Engineer: The target is a VCBS repeat-containing protein from Bacteroidota.

Target sequence: MTKLTTNIFICLLLTILSCNQSPRQEKITDITADTLTSTDNSLEKESFKQVVDSSPNELLEFLPTNYSILNATSGDLNLDGINDYILVLKKNDEDSLFFVSDGPEKRPLLILIRDKNNKLKLVRRNDNTVYCFGCGGIMGDPFMGITIKNGYFSVEHYGGSAWRWTRIITYKYSKKDNEWFLHKDGSESFYVFEPENVESKIKTTKDFGKVKFEEFDIYKEDE

Starting minibinder sequence: MSARREEIFFRLEELERSGGDPALRQSLIRYAFMVAFEDEDLGDDPEFGAEARRVARRLIGEAP

This is the structural model for those sequences.
Amino acid sequence: MTKLTTNIFICLLLTILSCNQSPRQEKITDITADTLTSTDNSLEKESFKQVVDSSPNELLEFLPTNYSILNATSGDLNLDGINDYILVLKKNDEDSLFFVSDGPEKRPLLILIRDKNNKLKLVRRNDNTVYCFGCGGIMGDPFMGITIKNGYFSVEHYGGSAWRWTRIITYKYSKKDNEWFLHKDGSESFYVFEPENVESKIKTTKDFGKVKFEEFDIYKEDE
Amino acid sequence: MSARREEIFFRLEELERSGGDPALRQSLIRYAFMVAFEDEDLGDDPEFGAEARRVARRLIGEAP
Repeated sequence: MTKLTTNIFICLLLTILSCNQSPRQEKITDITADTLTSTDNSLEKESFKQVVDSSPNELLEFLPTNYSILNATSGDLNLDGINDYILVLKKNDEDSLFFVSDGPEKRPLLILIRDKNNKLKLVRRNDNTVYCFGCGGIMGDPFMGITIKNGYFSVEHYGGSAWRWTRIITYKYSKKDNEWFLHKDGSESFYVFEPENVESKIKTTKDFGKVKFEEFDIYKEDE
Repeated sequence: MSARREEIFFRLEELERSGGDPALRQSLIRYAFMVAFEDEDLGDDPEFGAEARRVARRLIGEAP
């Protein structure tokens, strides 16, 4: 039984890879390499963008003592056409505390909404939606970042050691309720030597019902 | 949406030329998840979104 299931996954992966072997070269690389190299620096520009570098002075008023910005992501979170912020915080010494603490060092996620006077306001907070520094196994810090689009935002993680995993938590804005609700809790895992054997656990509103952003706890196991 | 497919393709080649630079790998994993979120989760192009997610999983699995 397991061999048959493994063969099915392998065949699907191989078929997809074969279809994905289409002409990747020449279409793009026929654009001269000198042009790309002499225009330089779009990659360098992206690596210059640090969380701290993109943290305008207006974000600093939201920092508690002994915290710093791990991630600051701009986007229209409440669909009013005005860009807002998600701010993810970390305790300054979280990496040292990982080795001595009895539990995870929490990383607050703040929802900051910009009003019509161009001023940010803290409207929601959840300390339990971003995995801790040491929660990613040998791959290190599992937190990847935040994506904001069309009234949704996601909190994105990957980690593991011999078993690699992803977990992406998605929230959706409700204009009626002026709330963000849990929309999707998606996890995948696989053994590094059997990457075609993916275990998926995808939960949606049909599984958890109506859960406010502030109520979700990524550390809470369900059995 | 050939532009996002071409970007993934270009970055995969860049990662290979760099000998697997960890910063380029992480950046590409994040880009692939952003594509997957927009196309698979929001329904714009579910098949390309699923492909982008598979690329992200491969890059995660191959990391040293």

Analyst: Nothing here is measured; all structures and effects on binding are computed predictions.

Engineer: Binder R30 touches target M144 and G145, hydrogen-bonds to the I146 backbone and salt-bridges E156. Binder F33 rests on target M144, T166 and I168. Suppose R30Y and F33T are introduced. What happens to binding?

Analyst: It probably weakens, and no reliable bound arrangement emerges. Losing the charge pair, the aromatic packing or both could be responsible.

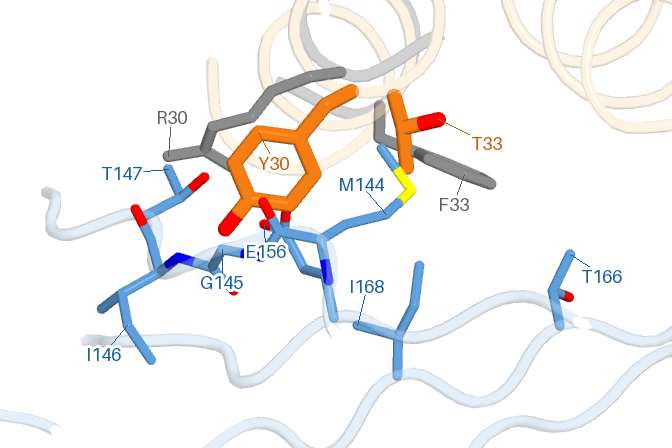
R30Y and F33T near target M144, E156 and I168, with old side chains gray, new ones orange and target residues blue. Throughout, dashed lines are the polar contacts of just the one model drawn; the text goes by what most predictions agree on, which may be fewer bonds.

Engineer: E6 and F9, in the binder's first helix, make no steady target contact. Would the E6R, F9K candidate bind less well than the start?

Analyst: Yes, it is predicted to bind less well, and its placement is uncertain. The contacts don't explain why.

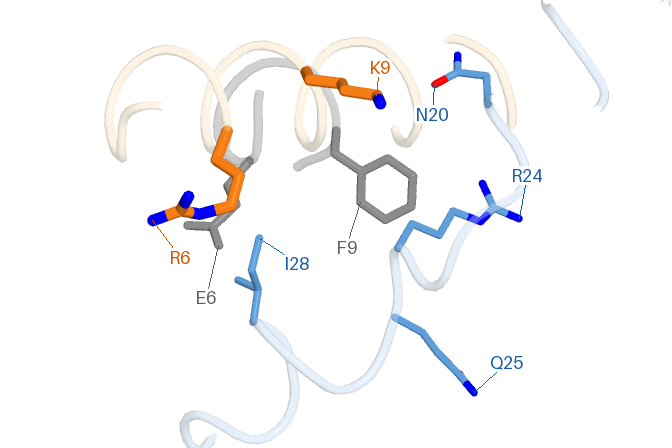
F9K and E6R near target N20, R24, Q25 and I28.

Engineer: F37, in the binder's second helix, lies against target T147, Y152, S154 and T170. Does F37R with F9E leave affinity intact?

Analyst: No, predicted affinity drops, with no dependable pose. Arginine may suit that patch less than a flat ring does, though F9E could also contribute.

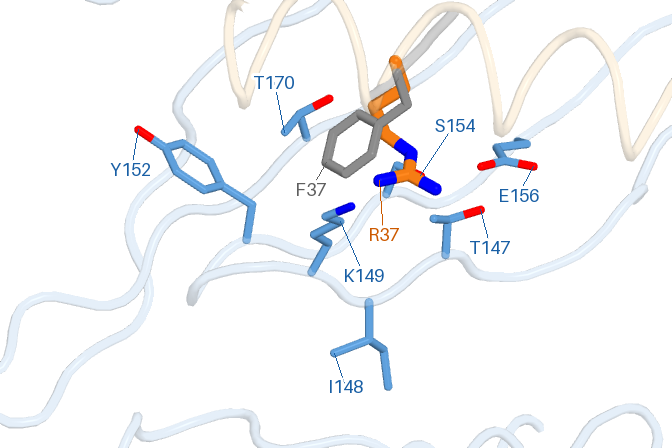
F37R near target T147, Y152, S154 and T170.

Engineer: R57, in the binder's third helix, salt-bridges target E188 and touches F190 and V198. Binder loop residue A63 touches target M139, and its backbone hydrogen-bonds to R164. Would R57N with A63L hurt binding?

Analyst: Yes, it's predicted to hurt, and the new contacts are unclear. Short, neutral asparagine probably cannot replace the salt bridge, but leucine's effect isn't separable.

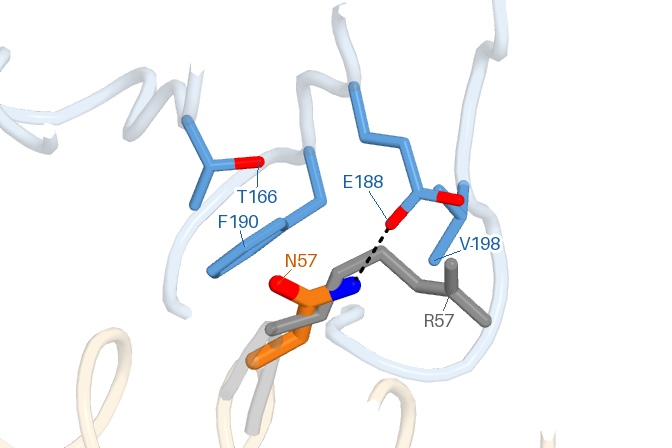
R57N near target E188, F190 and V198.

Engineer: Binder R54 has no steady target partner. Is binding diminished when R54E accompanies R30Y?

Analyst: Yes, modelled binding is diminished, without a settled pose. Both R30Y candidates remove the charge facing target E156, a plausible shared cause.

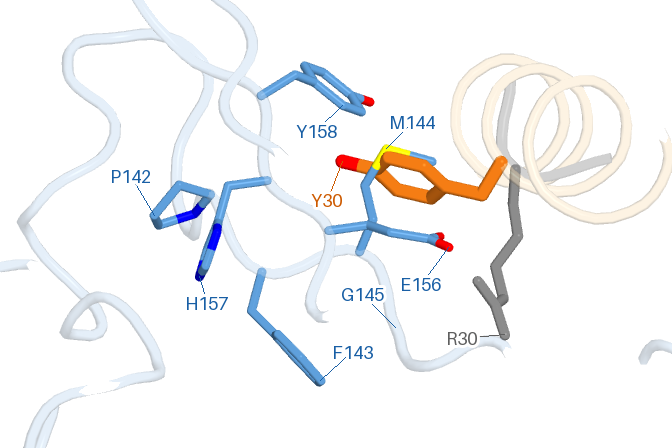
R30Y near target M144, E156 and Y158.

Engineer: Binder E38 leans on target K149 and forms a salt bridge with it. Does E38D improve on the start?

Analyst: No, predicted binding declines, and the binder can't be placed reliably. Aspartate keeps the charge but is one carbon shorter, so reach probably matters.

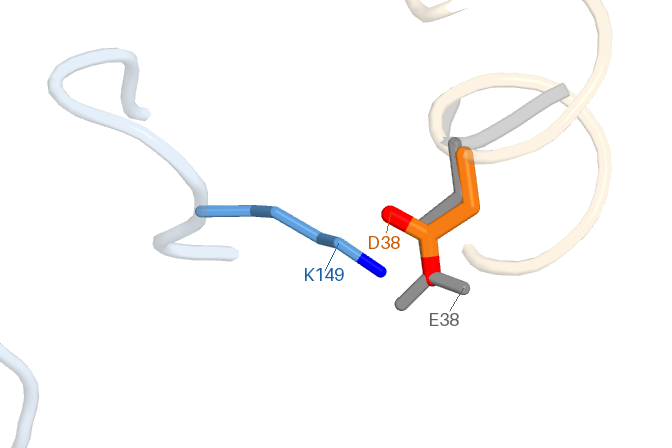
E38D beside target K149.

Engineer: Suppose R30F and A63W replace the binder residues meeting target E156 and M139, respectively. What happens?

Analyst: Binding probably weakens, with no clear docking arrangement. Another ring at position 30 again forfeits the salt bridge, and tryptophan may be too bulky. The start remains the current lead.

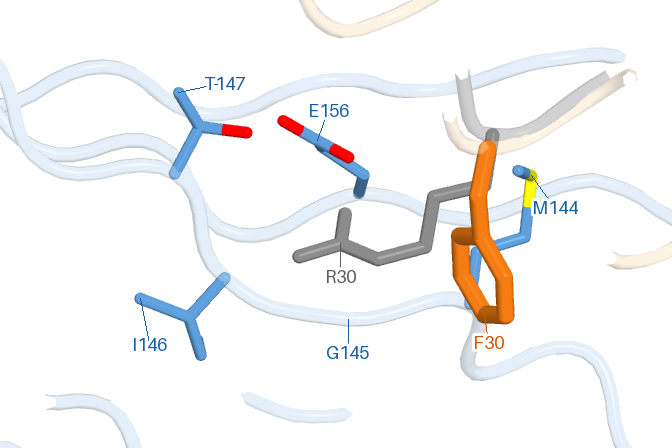
R30F near target M144, I146 and E156.

Engineer: Q26, in the binder's second helix, only grazes target M144 and Y158. Would Q26R bind less well than the current lead?

Analyst: No, it is predicted to bind far better. Arginine hydrogen-bonds to target Y158 and the backbones of D141 and F143, while lying against M144. The pose shifts, bringing binder F33 against target E156 and Y158. Arginine's length and multiple hydrogen-bond donors likely let it engage groups that glutamine misses. Q26R carries forward.

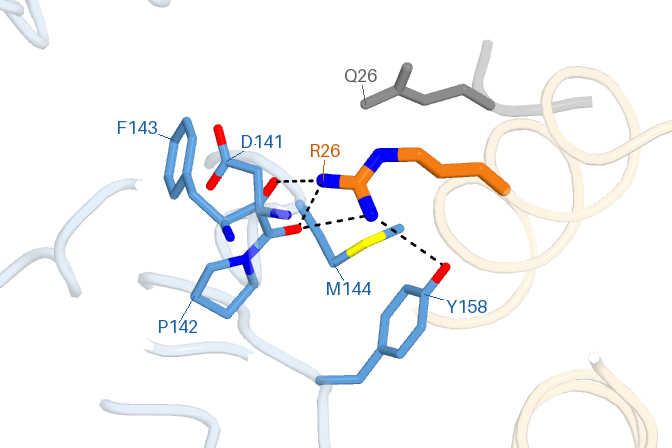
Q26R near target D141, F143, M144 and Y158.

Engineer: In the current lead, binder R5 touches target I16, and binder I29 sits against target M144 and Y158. Does R5Q with I29Y leave affinity intact?

Analyst: No, computed affinity drops sharply, and the pose is unresolved. Tyrosine may crowd a spot that fits isoleucine, although R5Q could share the blame.

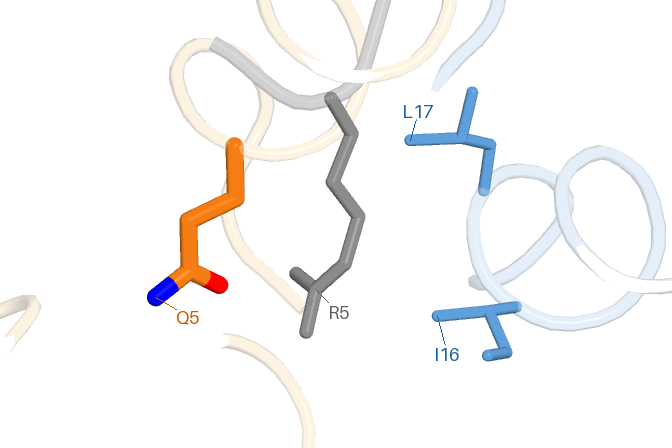
R5Q near target I16 and L17.

Engineer: Binder R30 now also hydrogen-bonds to target T147, while binder G61 just brushes target R164, F190 and V192. Would R30K with G61A hurt?

Analyst: No, it should help, actually. Lysine keeps arginine's contacts and adds packing against target E156. Alanine nestles against target F190, V192 and P195, and its backbone hydrogen-bonds to R164.

As the pose shifts, binder R58 pairs with target E196, and binder R53 touches target E188 but nears the like-charged K184. Binder R26 loses its bond to target D141, and binder D44 its bridge to target K149. Closer packing may explain the gain, though neither mutation is isolated. Both join the current lead.

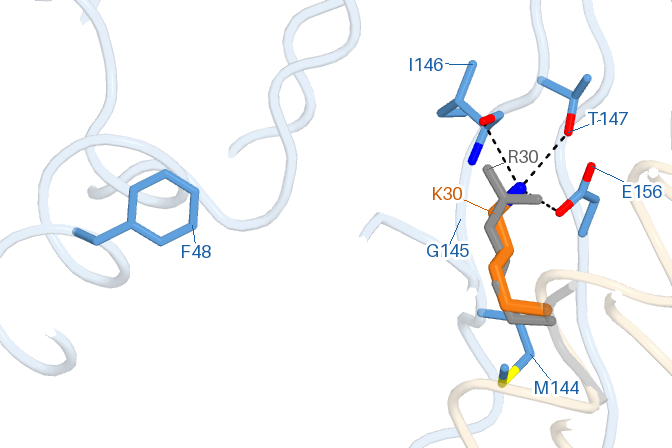
R30K near target M144, I146, T147 and E156.

Engineer: Binder E7 has no steady contact, while binder R26 engages target F143, M144 and Y158. Is binding diminished in the E7W, R26I candidate?

Analyst: Yes, predicted binding is greatly diminished. In a shifted pose, tryptophan reaches target L43, but isoleucine only skims M144 and Y158. Losing arginine's hydrogen bonds probably outweighs the added contacts.

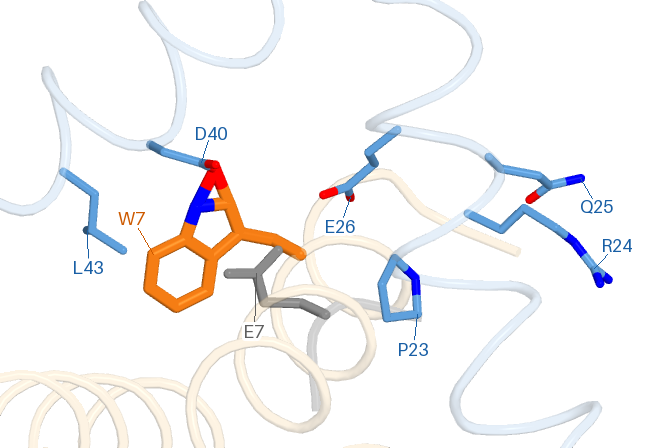
E7W near target R24, D40 and L43.

Engineer: Binder F37 now touches target F153 as well as its earlier patch. Does F37Q, with R26W replacing that hydrogen-bonding arginine, improve on the current lead?

Analyst: No, modelled binding declines steeply, leaving no trustworthy pose. The pair likely sacrifices both aromatic packing and a hydrogen-bond network.

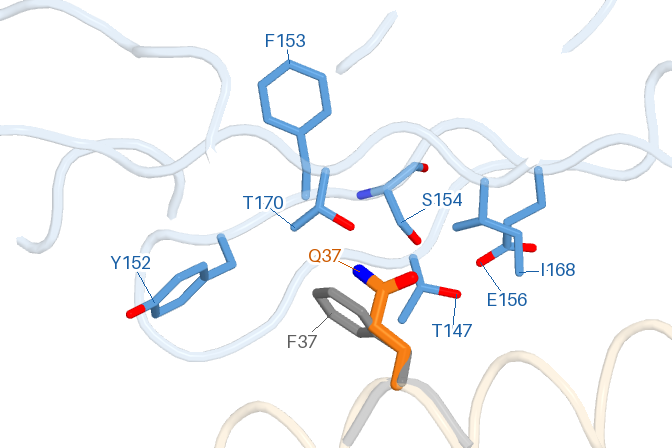
F37Q near target T147, Y152, F153 and T170.

Engineer: Binder K30 bonds to target I146, T147 and E156, and binder L42 rests on target K149 and Y152. Suppose K30A and L42F go in. What happens?

Analyst: Binding probably weakens a great deal. The pose shifts, and alanine scarcely reaches target M144, while phenylalanine keeps leucine's partners and adds target N150. That suggests lysine's lost bonds are the larger cost.

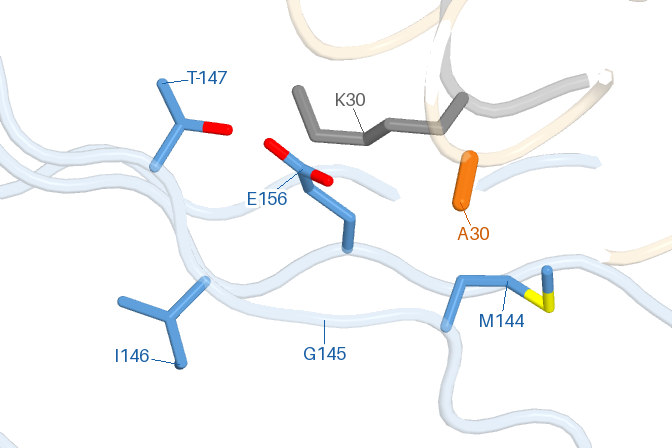
K30A near target M144, T147 and E156.

Engineer: Binder R26 still bonds to target F143 and Y158, and binder E38 lies against target K149. Would R26Y with E38H bind less well than the current lead?

Analyst: Yes, far less well by prediction, with uncertain placement. Tyrosine probably cannot reproduce arginine's bonding, and histidine removes a negative charge beside target K149.

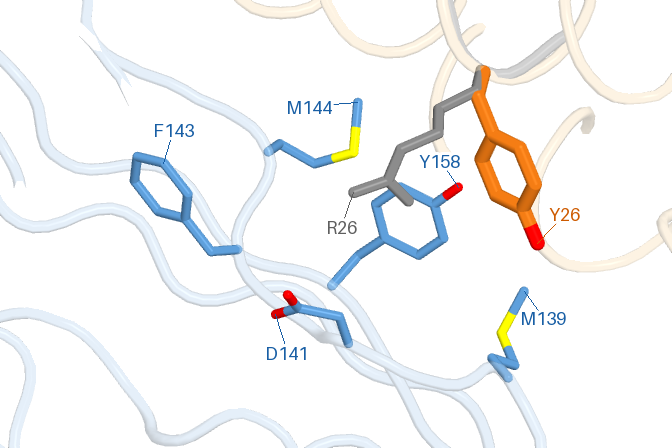
R26Y near target D141, F143, M144 and Y158.

Engineer: Binder F10 touches target R24, and binder A63 now makes only its backbone hydrogen bond to target R164. Does F10A with A63E leave affinity intact?

Analyst: Predicted affinity actually increases. Alanine makes no steady contact, but glutamate keeps the backbone bond, lies against target M139 and Y158, and hydrogen-bonds to Y158. The pose shifts: binder F9 meets target L13, binder R26 regains target D141, and binder R53 leaves target E188. Glutamate's added contacts are a plausible cause, though F10A may contribute. Both carry forward.

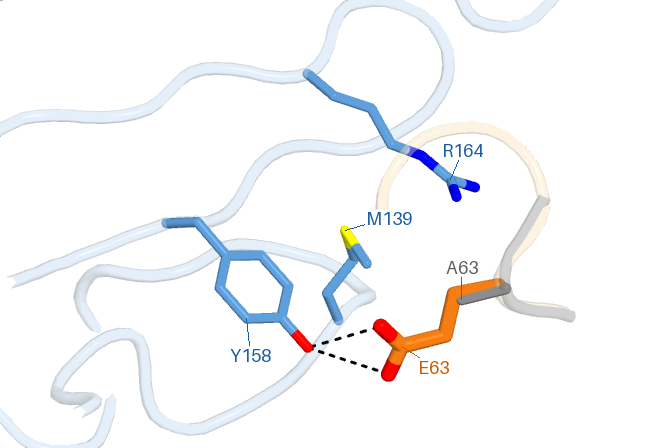
A63E near target M139, Y158 and R164.

Engineer: Which candidate is best overall?

Analyst: The one carrying F10A, Q26R, R30K, G61A and A63E. It is predicted to bind far better than the start, with a confidently modelled interface.

Final sequence: MSARREEIFARLEELERSGGDPALRRSLIKYAFMVAFEDEDLGDDPEFGAEARRVARRLIAEEP

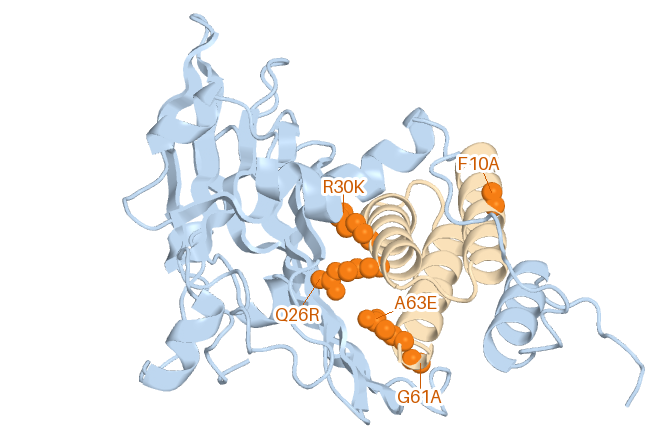
The whole final complex, with the target pale blue, the binder pale orange and side chains that differ from the start as orange spheres.

Engineer: What does this target want from a binder?

Analyst: The predictions favor a second helix that combines long charged side chains with hydrophobic packing. The clearest cases are arginine at binder position 26, reaching the target backbone around D141, and glutamate rather than aspartate at 38, facing target K149.

Paired mutations suggest keeping lysine or arginine at binder position 30 for target E156, isoleucine at 29 and phenylalanine at 33 over target M144, and phenylalanine at 37 against target Y152. Toward the binder's end, the favored combination is arginine at 57 for target E188, alanine at 61 against target F190, and glutamate at 63 beside target Y158.

With the same caution about pairs, the predictions disfavor aromatic or nonpolar replacements at binder positions 26 and 30, extra bulk at 29, and polar replacements for the rings at 33 and 37.